Client: The target is large ribosomal RNA subunit accumulation protein YceD from Acidithiobacillus: MFSAKASNLPLARVSVQGDRLSGAVDLSVWMRLSEALVSVRAVNVSIDLIRRGQVVTADGGIEVIGEIPCARCLGAMPLQLTVPVHTGLAELESAVAALDPELEAVLAERGAVALQNWLEDEVLLALPMIPRCAEWVSGVCAVSGLEPLQCVG

The starting minibinder is: DLKLFLEITIYNIKAIFRSKKILDYVKARAKSLGGFMSEARKKRLEEYEKEFEKRVKEFLKELVENLKKLLEQ

Co-folded model of the target and the binder:
């Protein structure tokens, strides 16, 4: 059992019977995510870790709850993302490729993966690039109540 | 209103730069780990970059349309 607040995931400590990486992250150190959002209320990790020889496979997800500005009206809109994580953790990329060439690899340094570097990258890559209100399909901005043309100005 | 148009435009430009910074940072991190990036990650970043370019193009089209409306007033 590993905490999402830890700095590192030492691969040698992952049980051959399976392990979990779970819990809320330490938002005080996730500066890149905090800069991207209006507010971050929670980032919760739930990842299963399975040892497959020299590779630890990580499968699960990250739930992100907060607010992001709408690109059409600047109103803070709720953001609730479930970010999938499917990663091979190893000392060598070739070990991951030998297991599954379609699996993304994250390399350990001195036997450990830096959790924030790995997981914050996953969240950042999943953020909407130009966020817009989810109810735009109804013809008005759910945050401002304005039609698209009025919402943009 | 010109002020609102400018504020929204500035925010959209900032959002575009945020996405570009994320992409550049993720690429730089892989380089610092010995310059290797798995083929699956390369493919995912290529898809991210393609989506980024699509979003920039869509933004530019909307900007032109909104400028036309502003100038017709």
């Amino acid at each position: 059992m590993f905490s999402a607040k830890a700095s590192n995931l030492p691969l040698a400590r992952v049980s051959v019977q399976g392990d979990r990486l779970s819990g809320a992250v330490d938002l005080s150190v996730w500066m890149r995510l905090s800069e991207a959002l209006v507010s971050v209320r929670a980032v919760n990790v739930s990842i299963d870790l399975i040892r497959r020889g020299q590779v630890v496979t990580a499968d699960g997800g990250i739930e992100v709850i907060g607010e992001i500005p709408c690109a059409r009206c600047l109103g803070a809109m709720p953001l609730q993302l479930t970010v999938p994580v499917h990663t091979g953790l190893a000392e060598l990329e070739s070990a991951v490729a030998a297991l599954d060439p379609e699996l993304e690899a994250v390399l350990a340094e001195r036997g450990a993966v830096a959790l924030q570097n790995w997981l914050e990258d996953e969240v950042l890559l999943a953020l909407p690039m130009i966020p817009r209100c989810a109810e735009w399909v109804s013809g008005v901005c759910a945050v401002s109540g304005l039609e698209p043309l009025q919402c943009v100005g | 209103d010109l002020k609102l148009f400018l504020e929204i435009t500035i925010y959209n430009i900032k959002a575009i730069f945020r996405s570009k910074k994320i992409l550049d940072y993720v690429k730089a991190r892989a380089k610092s780990l010995g310059g290797f990036m798995s083929e699956a990650r390369k493919k995912r970043l290529e898809e991210y970059e393609k989506e980024f370019e699509k979003r920039v193009k869509e933004f530019l089209k909307e900007l032109v349309e909104n400028l036309k409306k502003l100038l017709e007033q």

Consultant: Every structure and outcome here is a computed prediction, with no binding measurements behind it.

Client: The binder's R29, in helix 1, forms a salt bridge with the target's D121 and a hydrogen bond with N117, close to the like-charged R32. Does R29->L weaken the interaction?

Consultant: Yes, the predicted interaction weakens. Leucine finds no lasting contact, probably because it offers this polar patch neither charge nor hydrogen bonds. The starting design remains the incumbent.

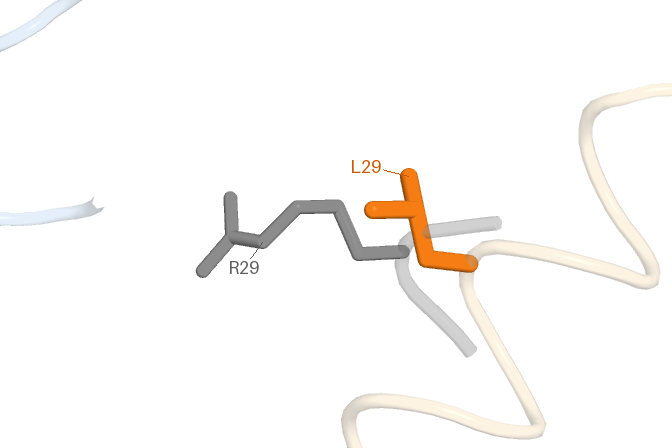
R29->L, old binder overlaid on the new pose, with the old side chain gray, the new orange, and no target residue (blue elsewhere) near enough to draw. In every panel, a dashed line is a polar contact in that particular model; the text counts only contacts that most of the models share.

Client: Does R29->K with A40->E make a better binder? A40, in helix 2, rests against the target's E102 and E104.

Consultant: No, a far worse one in the prediction. The binder shifts, and K29 pairs with the target's E104 instead of D121. E40 may be repelled by the glutamates there, though neither substitution is isolated.

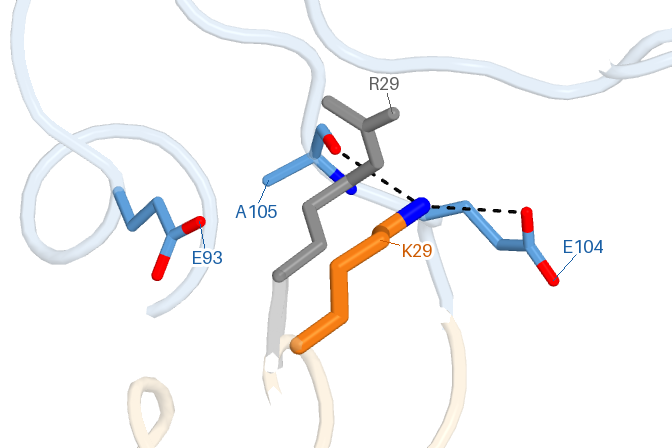
R29->K near target E93, E104 and A105, with the old binder overlaid on the new pose.

Client: Assess whether L45->D with F59->Y damages binding. In helix 2, L45 touches the target's L125, while F59 has no regular partner.

Consultant: It does; predicted binding suffers badly, and no reliable placement emerges. A charge beside the hydrophobic L125 is a plausible cause, but Y59 could contribute.

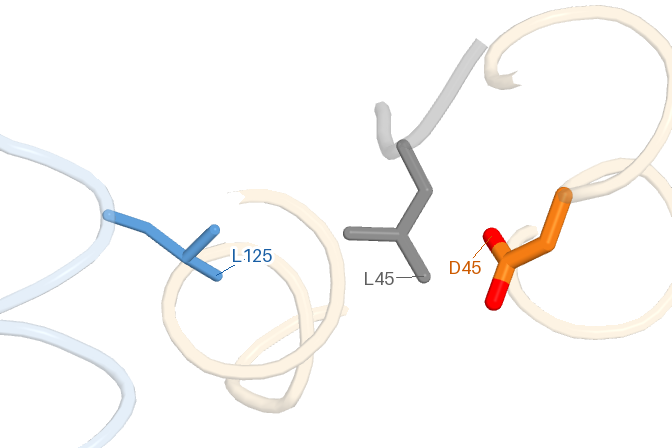
L45->D beside target L125, with the variant overlaid on the earlier pose.

Client: Do I22->V, R29->F, F36->E and Y48->M weaken the interaction? I22 touches the target's L124 and L125, Y48 its L125 and M129, and R29 its D121. The loop residue F36 has no stable contact.

Consultant: Yes, the modelled interaction is much weaker, and the binder's position becomes uncertain. Trimming hydrophobic contacts while removing a salt bridge may be too much at once.

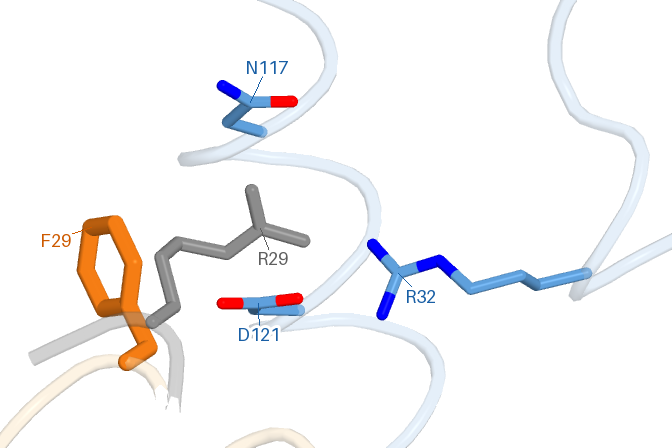
R29->F near target R32, N117 and D121, with the variant overlaid on the earlier pose.

Client: Do T9->I, R29->F, L33->E and F36->K make a better binder? R29 pairs with the target's D121, L33 in the loop touches E109, and T9 and F36 lack steady partners.

Consultant: No, it is predicted to be worse. F29 makes no persistent contact, and E33 sits near the like-charged E109. Either could be costly.

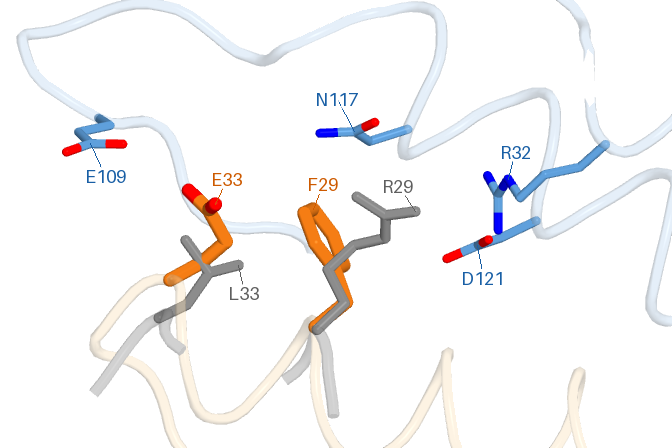
R29->F and L33->E with target R32, E109, N117 and D121.

Client: Assess whether T9->V, Y11->A, A15->D and L33->A damage binding. Y11 lies against the target's P69, A71 and L74, hydrogen-bonding to P69's backbone. A15 grazes M129, L33 touches E109, and T9 has no steady partner.

Consultant: They do; predicted binding suffers and the binder moves. A11 retains only L74, and D15 brushes P69. Losing the ring's packing or adding charge beside nonpolar residues might explain it.

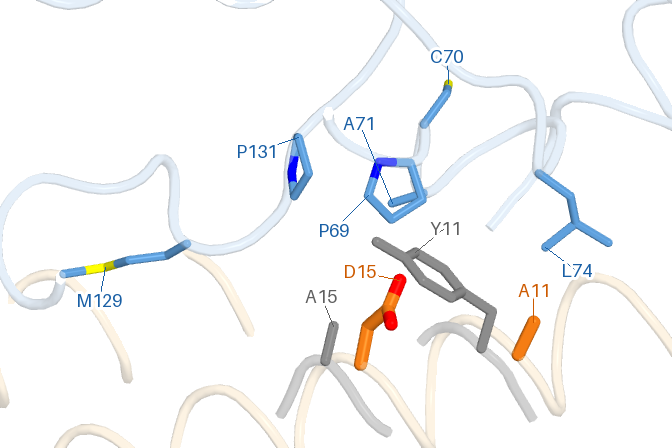
Y11->A and A15->D with target P69, A71, L74 and M129.

Client: Does L33->A alone, shortening the side chain that touches the target's E109, weaken the interaction?

Consultant: No, the predicted interaction tightens, and this becomes the incumbent. A33 skims the target's L107, and the binder's F36 settles against E93. Leucine may have been an awkward neighbour for the acidic surface. The previous variant's loss therefore probably comes from its other substitutions.

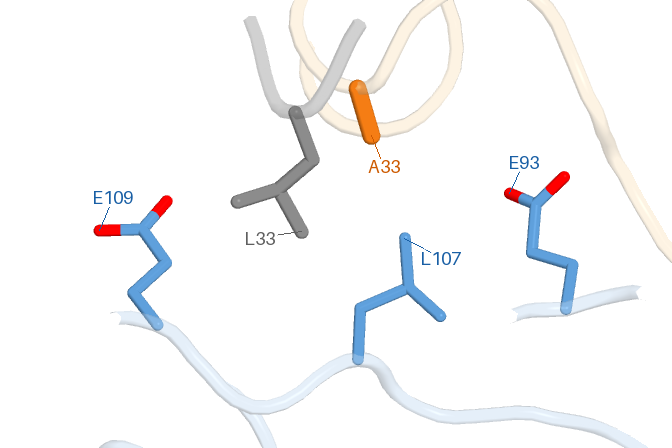
L33->A with target E93, L107 and E109.

Client: Do E7->Q, A33->G, L45->F and Y48->Q make a better binder? E7 and A33 graze the target's L74 and L107 respectively. L45 and Y48 share L125, and Y48 also reaches M129.

Consultant: No, the model makes it far worse. The pose changes, F45 loses L125, and Q48 only brushes M129. G33's backbone hydrogen-bonds to the target's E93, but that seemingly cannot offset the lost hydrophobic packing.

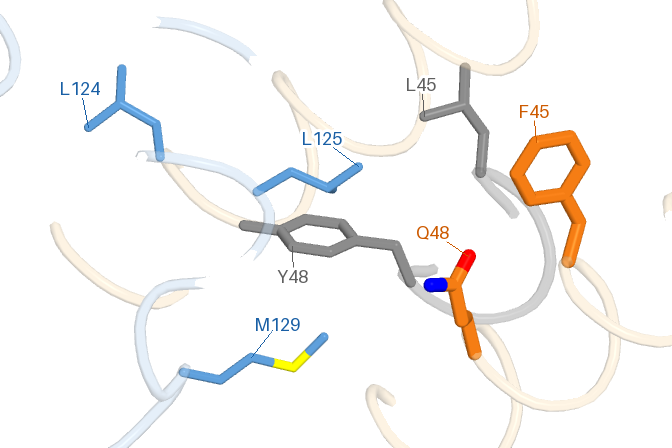
Y48->Q and L45->F with target L124, L125 and M129.

Client: Assess whether S38->L damages binding. In the incumbent, this loop serine lightly touches the target's L103, E104 and A105.

Consultant: It does; predicted binding suffers severely. Leucine presses against the target's E93, V96 and A105, while the distant Y11 loses its hydrogen bond to P69 and its contact with A71. Extra bulk here may disturb how the whole binder sits.

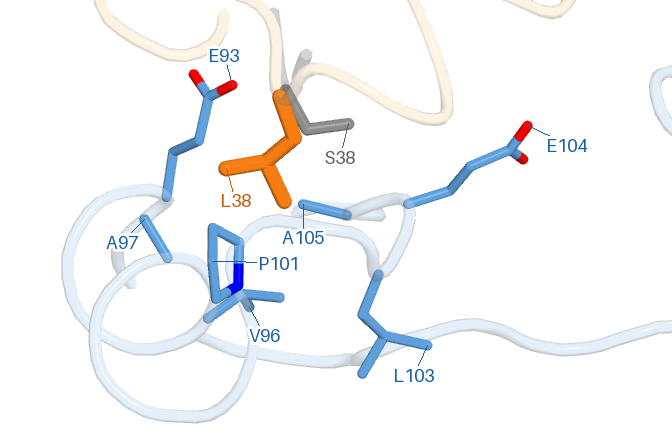
S38->L with target E93, V96, L103, E104 and A105.

Client: Do I8->L, I22->V, A40->V and E51->M weaken the interaction? I8 touches the target's L74, I22 its L124 and L125, A40 its E102 and E104, and E51 its M129.

Consultant: Yes, the computed interaction weakens. L8 adds R72, M51 adds I130 and V22 keeps its partners, but V40 hardly reaches the glutamates and the binder's V26 loses D121. These mixed changes single out no cause.

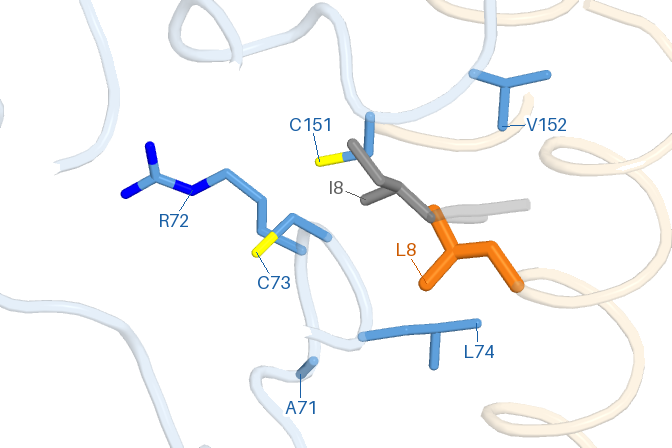
I8->L with target R72, C73 and L74.

Client: Does I22->T with F52->Q make a better binder? I22 sits against the target's L124 and L125, and F52 against M129.

Consultant: Yes, in the prediction it does, and it becomes the incumbent. Both polar replacements keep those partners. The binder's S19 gains M129 and R18 hydrogen-bonds to E35's backbone, although Y11 loses its bond to P69. Smaller side chains may let the helices settle better, but the credit cannot be divided.

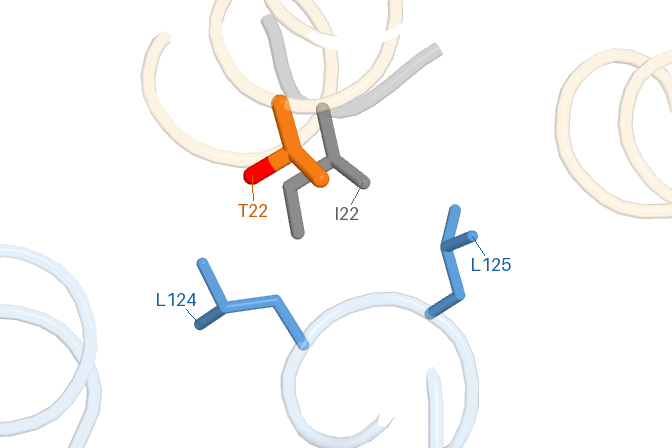
I22->T with target L124 and L125.

Client: Assess whether E58->R with E62->D damages binding. Both helix 2 glutamates form salt bridges with the target's R132, and E62 also with R72.

Consultant: It does; binding is expected to suffer. R58 touches I130 but brings positive charge near R132, and D62 loses its partners, perhaps being too short. This basic patch appears to prefer an acid with reach.

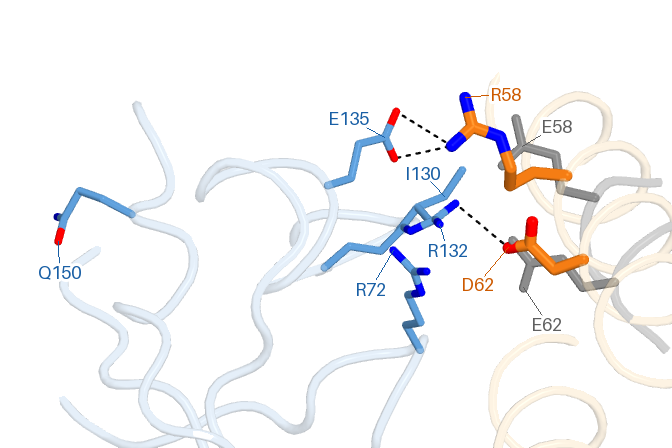
E58->R and E62->D with target R72, I130 and R132.

Client: Do I8->L, Y11->I, V26->S and R55->V weaken the interaction? I8 touches the target's R72, C73, L74 and L149, Y11 its P69 and L74, and V26 its D121. R55 touches I130 and hydrogen-bonds to M129's backbone.

Consultant: No, the predicted interaction is essentially unaffected, so the incumbent stays. In a shifted pose, L8 and I11 still cover L74, S26 hydrogen-bonds to D121, and V55 keeps I130. The binder's R18 takes up bonding to M129's backbone, which may compensate for losses.

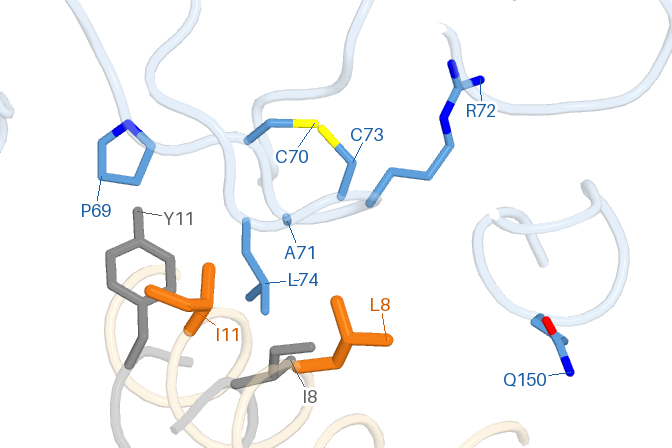
I8->L and Y11->I with target P69, A71, R72 and L74.

Client: Do L4->R, I16->L, R29->H and R55->Q make a better binder? L4 grazes the target's L149, and I16 has no regular partner. R29 pairs with D121 near R32, and R55 contacts M129 and I130.

Consultant: Yes, they are predicted to, giving a new incumbent. H29 hydrogen-bonds to the target's D121 and packs against N117, L16 reaches I130, Q55 keeps both partners, and R4 has no lasting contact. Y11 regains its bond to P69. Histidine may satisfy D121 without repelling R32, though its share of the gain is unknown.

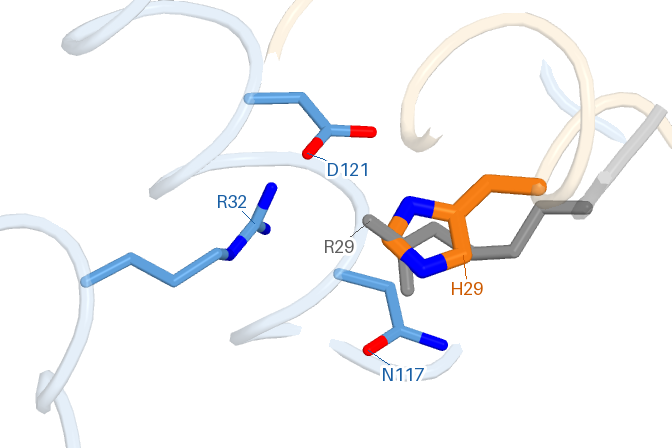
R29->H with target R32, N117 and D121.

Client: Assess whether I8->F damages binding. I8 rests on the target's R72 and L74.

Consultant: It does; modelled binding suffers. The ring gives up both for the target's V152, suggesting it is too large for the original spot.

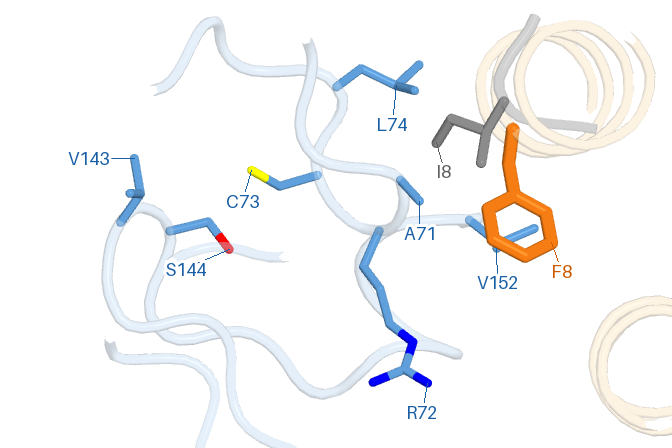
I8->F with target R72, L74 and V152.

Client: Do I8->Q, H29->R, F36->H and A40->H weaken the interaction? I8 touches the target's R72 and L74, H29 bonds to D121, F36 brushes E93, and A40 meets E102 and E104.

Consultant: No, the predicted interaction hardly changes, and the incumbent stands. Q8 hydrogen-bonds to the target's R72 backbone, R29 pairs with E122, and H36 packs against V96, L99 and A105. H40 loses contact, and the binder's R41 loses its salt bridge to E104. Gains and losses seem to cancel.

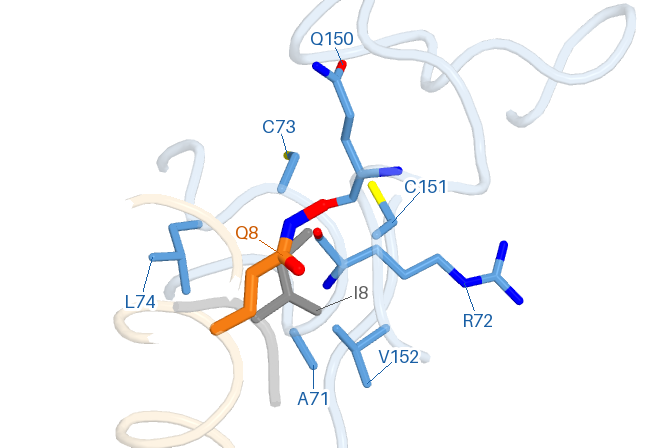
I8->Q with target R72, C73 and L74.

Client: Does N12->V with V26->N make a better binder? N12 hydrogen-bonds to the target's A71 backbone, and V26 touches D121 and L125.

Consultant: No, a worse one by prediction. V12 touches I130 but cannot make that hydrogen bond. N26 keeps only D121, and the binder's H29 loses its bond there. Since a polar serine at 26 was tolerated in another combination, N12 may matter, but this variant cannot establish that.

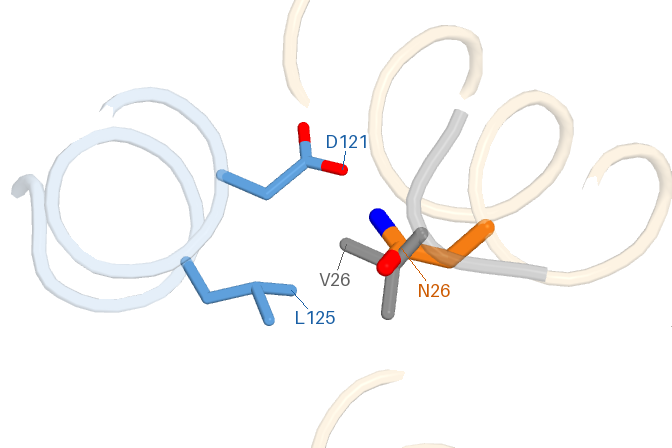
V26->N with target D121 and L125.

Client: Assess whether E39->P with L45->V damages binding. E39 grazes the target's E93, and L45 touches L125.

Consultant: It doesn't; predicted binding is stable, and the incumbent is kept. P39 still grazes E93, and proline is often tolerated at a helix's start. V45 loses L125, so that contact alone seems dispensable.

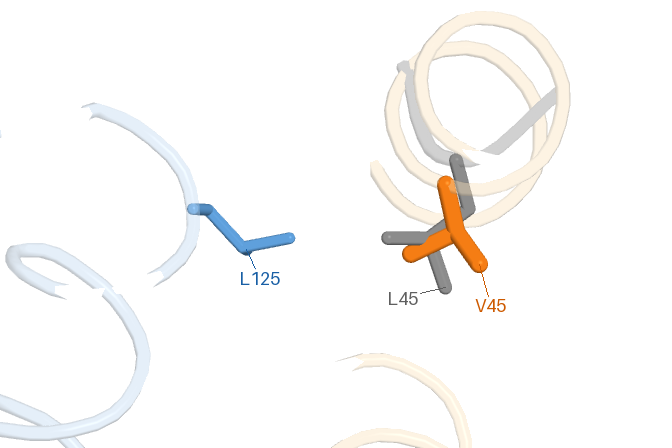
L45->V with target L125.

Client: Which design is best overall?

Consultant: The one carrying L4->R, I16->L, I22->T, R29->H, L33->A, F52->Q and R55->Q. It is predicted to bind far better than the start, with a confidently modelled interface: DLKRFLEITIYNIKALFRSKKTLDYVKAHAKSAGGFMSEARKKRLEEYEKEQEKQVKEFLKELVENLKKLLEQ

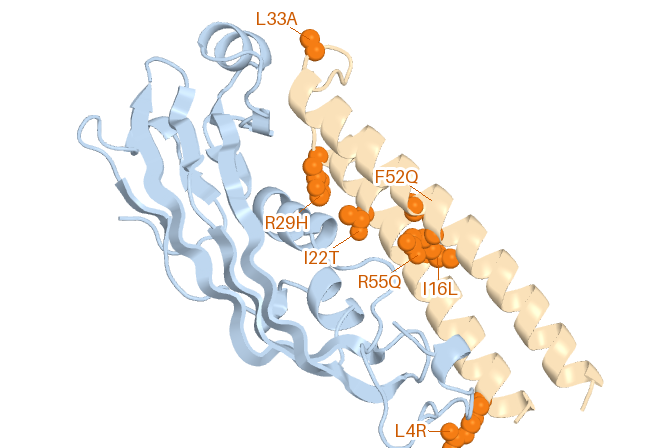
The final complex, target pale blue and binder pale orange, with side chains that differ from the start as orange spheres.

Client: What does this target want from a binder?

Consultant: The predictions favor covering the target's L124, L125, M129 and I130 with the binder's L16, T22, V26 and Y48, alongside Q52 and Q55, so small or polar residues can serve in places. Near the target's P69 to L74, they favor a moderately sized residue at binder position 8, a substantial hydrophobic one at 11, and probably the hydrogen-bonding N12.

The target's acidic patches suit a hydrogen-bond donor at binder position 29, with histidine in the best design, and R41 and R44 facing E104 and E122, though those arginines were never varied. The target's R132 suits a long acid at 62. Small residues are favored at loop positions 33 and 38.

The predictions argue against leucine at 29 or 38 and phenylalanine at 8. Less certainly, because these came in combinations, they disfavor acids at 33, 40 or 45, phenylalanine at 29 or 45, and positive charge at 58.